Substitutions in a nanobody against a wheat Dicer-domain protein

The target was the Dicer dsRNA-binding fold domain-containing protein of durum wheat (Triticum turgidum subsp. durum), possibly one domain of the full sequence. The binder was a nanobody of 113 residues. No binding was measured: every structure and every effect reported here was computed by a structure prediction model.

Target sequence: MTEVTNSSCFGDGDQSITNRKKLREALLRQCKELDLICHGAHWILPRYTVLPSVSDGMYHASVRLRCLDFDMSLTGGLRPTPYEAKCSAAANMILELHKKAEEQEE

Starting design: DVQLQASGGGSVQAGGSLRLSCVASQNISNAKALGWYRQVPGSQRERVALIFYALLSYAGSVEGRFTISRDNAKNSIYLQMNNLKPEDSAVYYCRAVIGGNYWGQGTQVTVSS

In silico complex, binder last:
């Protein structure tokens, strides 16, 4: 009988913590990435508004990106800190920029 | 009108590398988008890599293996293709969006196992 509890149960806490740290670090890179995109495109840097959520101690952010071709505002998800909320909004904006890039396929 | 001339294709064994080049007849500094696409006979042309303003975007199948770049001084767009697979065999086309939408003539890439 092969012991199988090793991979799922044992070590789950350690792997779960490592996975959350990796996801958080990836999220935090999205703010830097959006800044780099704006800098490389010679756009005004993104403008953020961060508000606390009254029900859970979390934060919401919106981000506005304005250039000659478009003017967009998007909201990110609820995050435990203001900076993570900003980066969640930045991640959504980067996804929208990819969508805009696909619209140039015509 | 912008003319795009693609080159650098050829035959290579799986695991090999090629570098594609695309030279534009006009300045590409103000391009909204610069990209590489590929097509096999009987299929739709698919996006491989794109520079959208300063955003870099890659097809999932090539991410980590291919790198798009530009050299504005030479009016050139490049695609460095590493760790090539037989599935990468296609005609590769460069594209520029500079007020209008312009395509190169294509260059054949053939990867043998």
């Amino acid at each position: 009988m092969t012991e199988v509890t090793n991979s799922s149960c044992f070590g789950d806490g350690d792997q779960s913590i490592t996975n959350r740290k990796k996801l958080r670090e990836a999220l935090l890179r999205q703010c830097k990435e959006l800044d780099l995109i704006c800098h490389g495109a010679h756009w005004i840097l993104p403008r953020y508004t961060v508000l606390p959520s009254v029900s859970d101690g979390m934060y919401h952010a919106s981000v506005r990106l304005r250039c000659l071709d478009f003017d967009m505002s998007l909201t990110g998800g609820l995050r435990p800190t203001p900076y993570e909320a900003k980066c969640s909004a930045a991640a959504n904006m980067i996804l929208e920029l990819h969508k805009k890039a696909e619209e140039q396929e015509e | 009108d912008v003319q795009l001339q693609a080159s650098g294709g050829g035959s290579v064994q799986a695991g090999g590398s090629l570098r594609l080049s695309c030279v534009a007849s006009q300045n590409i500094s103000n391009a909204k988008a610069l990209g590489w696409y590929r097509q096999v006979p009987g299929s739709q042309r698919e996006r491989v890599a794109l520079i959208f303003y300063a955003l870099l975007s890659y097809a999932g199948s090539v991410e980590g293996r291919f790198t798009i770049s530009r050299d504005n001084a030479k009016n050139s767009i490049y695609l460095q293709m590493n760790n090539l697979k037989p599935e990468d065999s296609a005609v590769y086309y460069c594209r520029a969006v500079i007020g209008g939408n312009y395509w190169g003539q294509g260059t054949q890439v053939t990867v043998s196992s």

Both chains are numbered sequentially as shown. In the modelled complex, the starting nanobody sat mainly on helical parts of the target, with its CDR2 supplying most of the contacts. Binder Ala54 and Leu55 lay against target Ile37, Ala54 also meeting Gly40 and Ala41, and Leu55 also meeting Leu97 and His98. Binder Leu50 and Phe52 covered target Ala101, with Phe52 reaching Lys100 and Gln104 as well. Binder Tyr53 rested on target Trp43 and hydrogen-bonded to Asp69, while Ser57 hydrogen-bonded to His98. From CDR3, binder Arg95 hydrogen-bonded to the backbone of target Gln104 and lay against Glu105, which framework Tyr37 also contacted. Each round below was compared with the incumbent, the best design up to that point.

1. Where A54Y and R95N were made together, this binder's predicted affinity slipped a long way, and the starting design remained the incumbent. Ala54, in CDR2, had nestled against target Ile37, Gly40 and Ala41; Arg95, in CDR3, had held the Gln104 backbone and Glu105. The model could not place either new side chain with confidence. Tyrosine may be too large for the space alanine filled, and asparagine lacks the positive charge that suits Glu105; the pair cannot be separated.

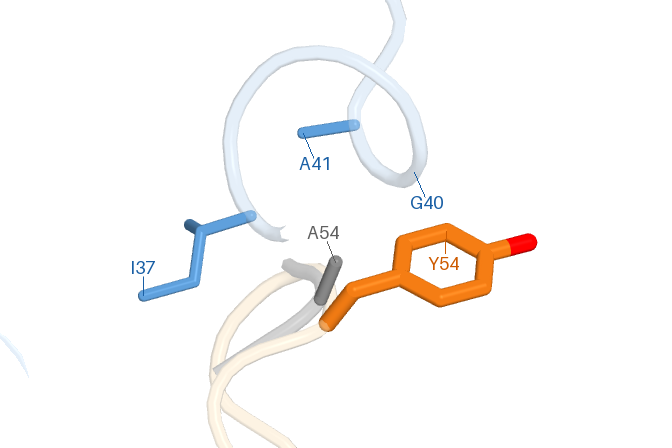
Close-up of A54Y, with the old side chain in gray, the new one in orange and target residues Ile37, Gly40 and Ala41 in blue. Each close-up shows one of several predicted models, with close polar atoms joined by dashes; a bond that most other predictions lack is treated as absent in the text.

2. Introducing L55F and S57P was predicted to lower binding to the target greatly, so the incumbent stood. Both residues are in CDR2. Leu55 had filled a greasy patch formed by target Ile37 and Leu97 beside His98, and Ser57 had hydrogen-bonded to His98. Neither replacement was positioned reliably. Proline's side chain cannot hydrogen-bond as serine's can, which may have contributed, as may the bulkier phenylalanine.

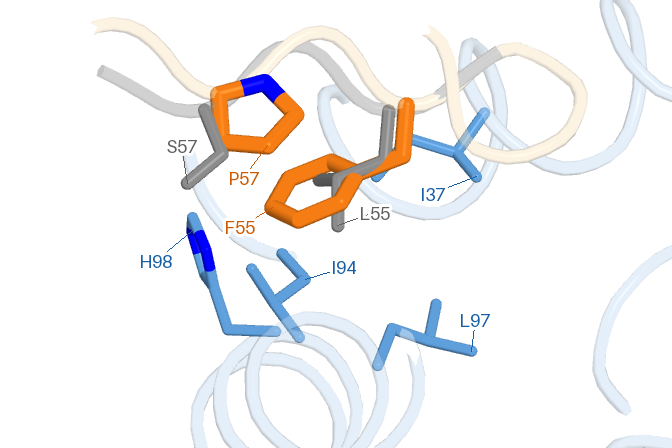
Close-up of L55F and S57P, with target residues Ile37, Ile94, Leu97 and His98.

3. Introduced into the binder, A54R and R95Q gave a modelled affinity that was severely compromised, and the incumbent was retained. Position 54 again faced target Ile37, Gly40 and Ala41, and position 95 again faced Gln104 and Glu105. No trustworthy placement emerged for either new residue. A long, charged arginine seems a poor match for a small, largely nonpolar site, while glutamine gives up the charge opposite Glu105.

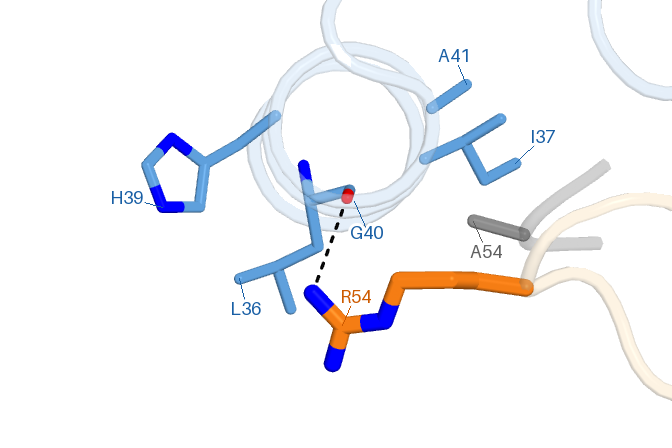
Close-up of A54R, with target residues Leu36, Ile37, His39, Gly40 and Ala41.

4. In terms of binding the target, Y53E and A54V presumably made the binder far inferior to the incumbent, which was kept. Tyr53, in CDR2, had rested on target Trp43 and hydrogen-bonded to Asp69; its neighbor Ala54 had touched Ile37, Gly40 and Ala41. The contacts of the new pair could not be resolved. Glutamate would bring a negative charge towards the negative Asp69 and lose the aromatic ring beside Trp43, a likely though unproven cause.

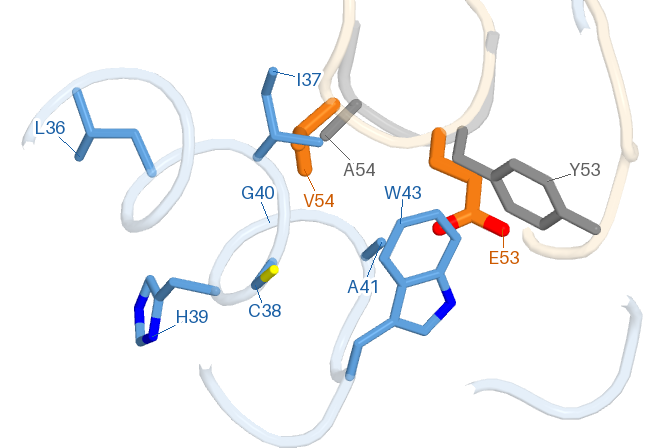
Close-up of Y53E and A54V laid onto the earlier design's pose, with target residues Leu36, Ile37, Cys38, His39, Gly40, Ala41 and Trp43.

5. With L50M and F52W introduced, the computed affinity of the binder for the target fell, plainly but less drastically than in the rounds before, and the incumbent stayed. Leu50 had covered target Ala101, and Phe52 had spanned Lys100, Ala101 and Gln104. Neither replacement had a dependable position in the model. Both remain largely nonpolar, so lost greasiness is not an obvious explanation; the larger tryptophan may simply have fitted less well.

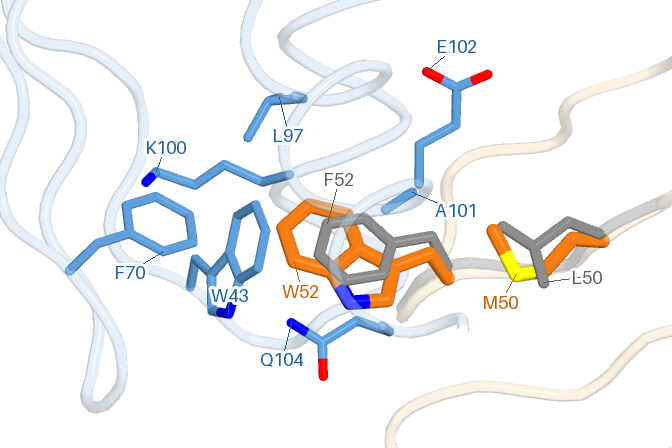
Close-up of F52W and L50M, with target residues Trp43, Phe70, Leu97, Lys100, Ala101, Glu102 and Gln104.

6. Where L50Y and A54S were made, this binder's predicted affinity was preserved, with no gain to justify replacing the incumbent. Tyr50 kept leucine's contact with target Ala101 and added a hydrogen bond to His98. Ser54 hydrogen-bonded to the backbone of Ile37 and still touched Ile37 and Gly40, but no longer Ala41. The contacts do not show why two added hydrogen bonds brought no overall benefit.

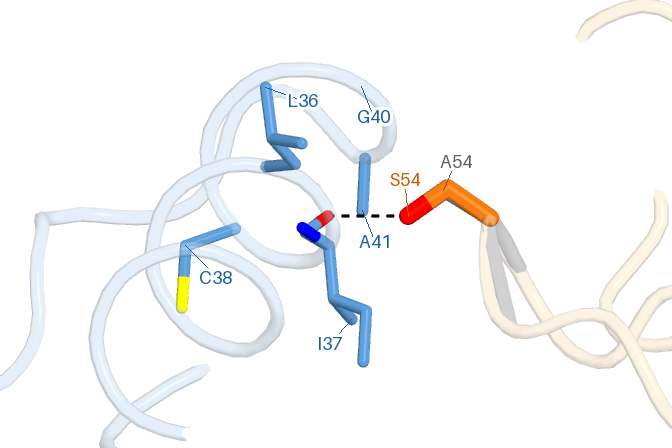
Close-up of A54S, with target residues Leu36, Ile37, Cys38, Gly40 and Ala41.

7. Introducing F52Y and V97K was predicted to raise binding to the target, and the design carrying both became the new incumbent. Tyr52 kept all of phenylalanine's contacts, with target Lys100, Ala101 and Gln104. In CDR3, Val97 had made only marginal contact with Gln104, whereas Lys97 hydrogen-bonded to it. Binder Tyr53 also gained contact with Asp69. The new polar link to Gln104 is a plausible source of the gain, but the two substitutions were not tested apart.

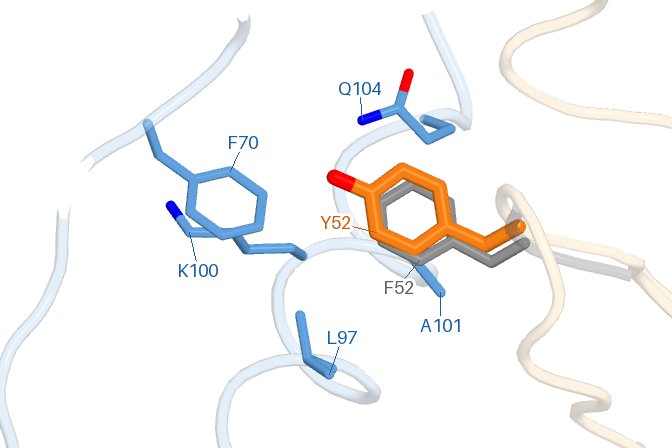
Close-up of F52Y, with target residues Phe70, Leu97, Lys100, Ala101 and Gln104.

8. Introduced into the binder, L50A and L56I gave an expected affinity that was badly compromised, leaving the incumbent of round 7 in place. Leu50 had covered target Ala101, while Leu56, also in CDR2, had only grazed His98. The model offered no firm arrangement for either new residue. Alanine is much smaller than leucine and may have left Ala101 poorly covered; the mild change at position 56 is harder to interpret.

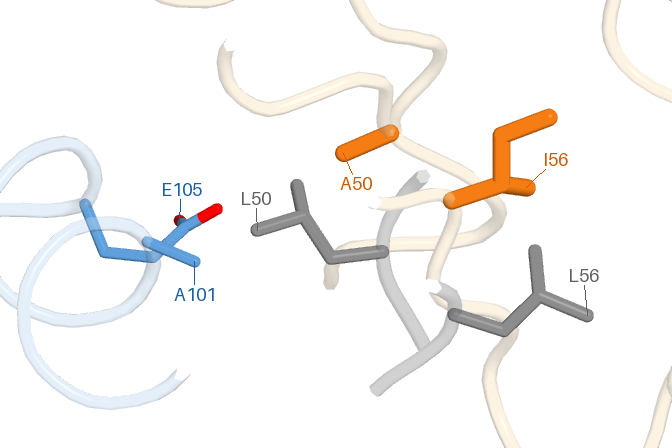
Close-up of L50A and L56I, with target residues Ala101 and Glu105.

9. In terms of binding the target, Y53E and K97F presumably made the binder far inferior to the incumbent, which was unchanged. Tyr53 now touched target Ala41, Trp43 and Asp69, with a hydrogen bond to Asp69, and Lys97 hydrogen-bonded to Gln104. Neither replacement settled convincingly. Glutamate near Asp69 again suggests charge repulsion, and phenylalanine's side chain cannot form the hydrogen bond made by lysine.

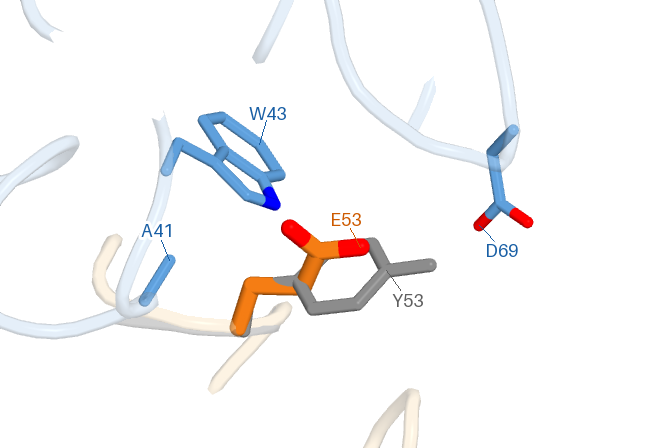
Close-up of Y53E laid onto the earlier design's pose, with target residues Ala41, Trp43 and Asp69.

10. With L50V and Y52I introduced, the modelled affinity of the binder for the target fell steeply, and the incumbent held its place. Leu50 had met target Ala101, and Tyr52 had met Lys100, Ala101 and Gln104. The positions of both new side chains remained uncertain. Both are nonpolar but smaller than the originals, and isoleucine has no aromatic ring, so reduced coverage of this helical surface is a reasonable inference.

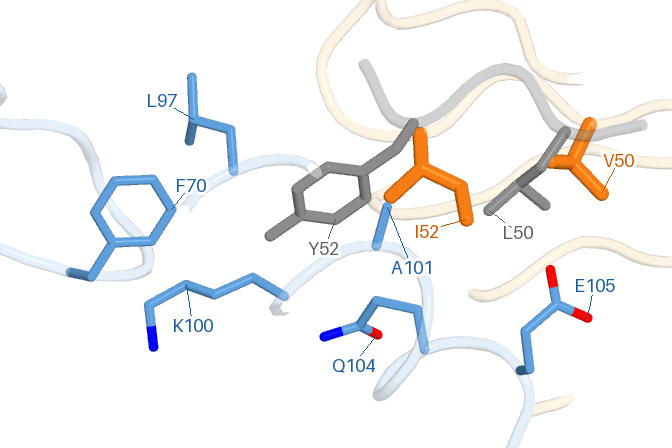
Close-up of Y52I and L50V, with target residues Phe70, Leu97, Lys100, Ala101, Gln104 and Glu105.

11. Where A33S and R95E were made, this binder's predicted affinity slipped severely, and the incumbent was not displaced. Ala33, in CDR1, had rested against target Gln104; Arg95 had hydrogen-bonded to that residue's backbone and lain against Glu105. The model gave no clear account of the replacements' contacts. Reversing the charge at position 95 would set glutamate near the target's Glu105, probably an unfavorable pairing, though A33S may also have mattered.

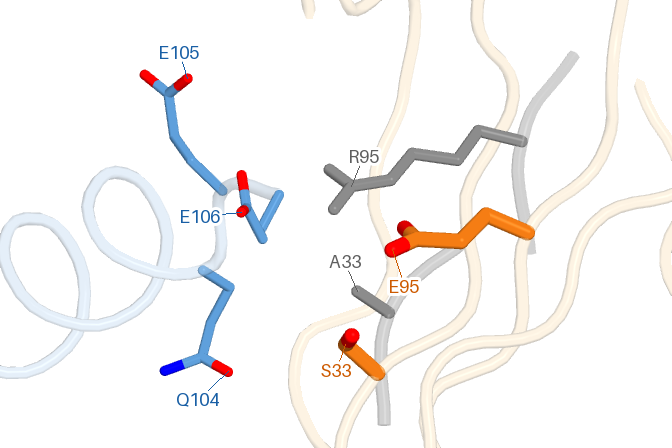
Close-up of R95E and A33S, with target residues Gln104, Glu105 and Glu106.

12. Introducing K32L and L55F was predicted to lower binding to the target by a large margin, so the incumbent continued. Lys32, in CDR1, had formed a salt bridge with target Asp69 and touched Gln104; Leu55 had covered Ile37, Leu97 and His98. Neither new side chain could be located with confidence. Leucine cannot replace the lysine's charge, which may explain part of the loss, with the larger phenylalanine a second candidate.

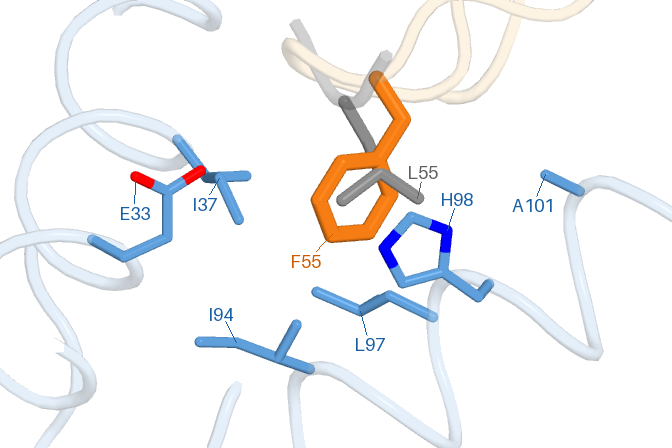
Close-up of L55F, with target residues Glu33, Ile37, Ile94, Leu97, His98 and Ala101.

13. Introduced into the binder, A54M and N101R gave a computed affinity that was heavily compromised, and the incumbent was kept. Ala54 had its usual contacts with target Ile37, Gly40 and Ala41, while Asn101, in CDR3, made only slight contact with Glu106. No reliable contacts were predicted for the new pair. Methionine is nonpolar but much longer than alanine, so size may be the difficulty; arginine's charge should in principle have suited Glu106.

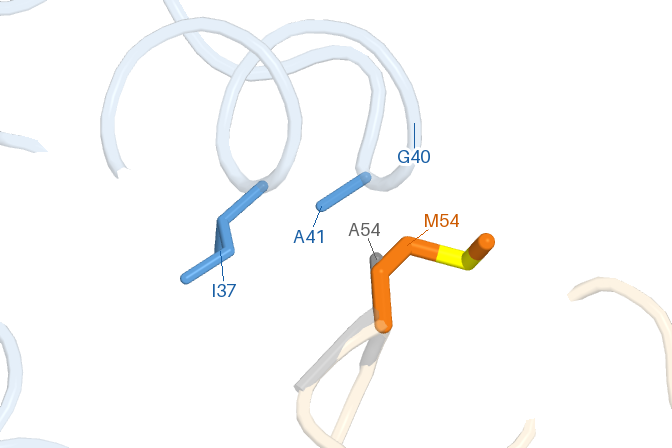
Close-up of A54M, with target residues Ile37, Gly40 and Ala41.

14. In terms of binding the target, Y52D and N101P presumably made the binder far inferior to the incumbent, which stayed in place. Tyr52 had covered target Lys100, Ala101 and Gln104, and Asn101 had scarcely met Glu106. Both replacements were left without a credible placement. Aspartate's charge might have suited Lys100, but it is small and lacks the aromatic surface, which probably counted for more.

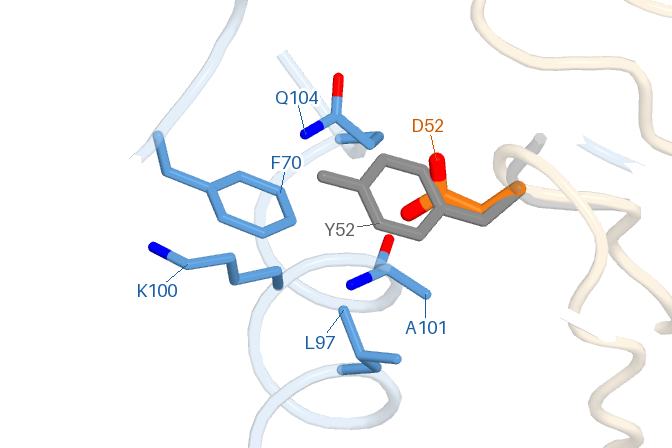
Close-up of Y52D laid onto the earlier design's pose, with target residues Phe70, Leu97, Lys100, Ala101 and Gln104.

15. With Y52W and S57A introduced, the predicted affinity of the binder for the target fell plainly, and the incumbent remained. Tyr52 had its three contacts with target Lys100, Ala101 and Gln104; Ser57 now only skimmed His98. The model was unsure where either new side chain lay. Tryptophan keeps an aromatic ring but is larger than tyrosine, which may have hindered the fit, while alanine loses serine's capacity to hydrogen-bond.

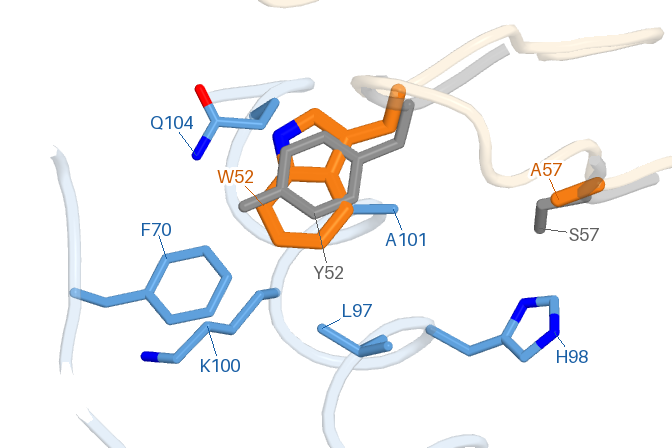
Close-up of Y52W and S57A, with target residues Phe70, Leu97, His98, Lys100, Ala101 and Gln104.

16. Where A54S and S57N were made, this binder's predicted affinity climbed by a large margin, and the design became the incumbent. Ser54 hydrogen-bonded to the backbone of target Ile37 while still touching Gly40 and Ala41. Asn57 hydrogen-bonded to both His98 and Glu102, where serine had barely met His98. Some contacts were lost: Tyr37's hydrogen bond to Glu105, Arg47's packing against Glu105 and Tyr53's packing against Asp69. The added polar contacts may outweigh these losses, but the two substitutions were not separated.

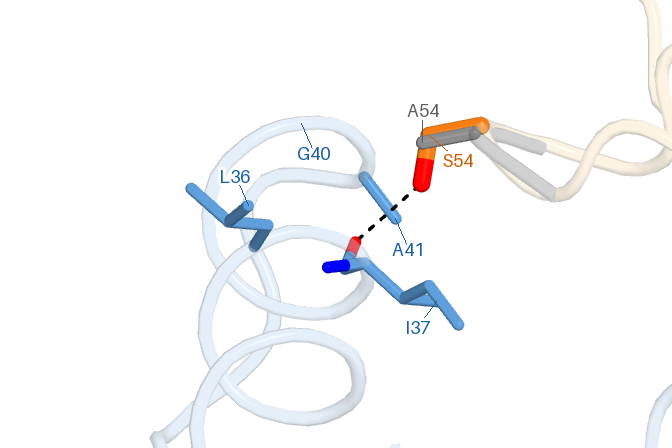
Close-up of A54S, with target residues Leu36, Ile37, Gly40 and Ala41.

The best design overall was that of round 16, which carried F52Y, A54S, S57N and V97K and was predicted to bind far better than the starting design. Confidence in its modelled interface was moderate.

Final design: DVQLQASGGGSVQAGGSLRLSCVASQNISNAKALGWYRQVPGSQRERVALIYYSLLNYAGSVEGRFTISRDNAKNSIYLQMNNLKPEDSAVYYCRAKIGGNYWGQGTQVTVSS

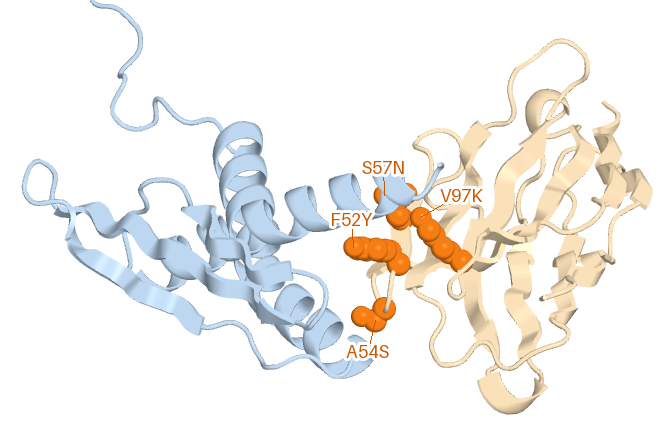
The whole final complex, with the target in pale blue, the binder in pale orange and the side chains that differ from the start as orange spheres.

Taken together, the predictions favor a binder whose CDR2 lies closely on the target's helices, with charged and polar residues around it. At position 54, they favor a small side chain: serine was tolerated in one pairing and present in the best design, whereas valine, methionine, tyrosine and arginine all appeared in much weaker ones. Position 52 seems to want a tyrosine-sized aromatic ring over target Lys100, Ala101 and Gln104; tryptophan accompanied plain losses, and isoleucine and aspartate large ones. At position 50, leucine or tyrosine served to cover Ala101, while alanine, valine and methionine came with losses. Leucine is the safer choice at position 55, against Ile37, Leu97 and His98, since phenylalanine failed in both pairings.

Among the polar positions, the predictions favor asparagine at 57, near target His98 and Glu102, and lysine at 97, near Gln104. They also favor keeping Tyr53 beside Trp43 and Asp69, and positive charge at positions 32 and 95, near Asp69 and Glu105 respectively. Glutamate is best avoided at positions 53 and 95, where the target is already negative. Every round changed two residues at once, so these remain preferences drawn from pairs rather than proven effects of single substitutions.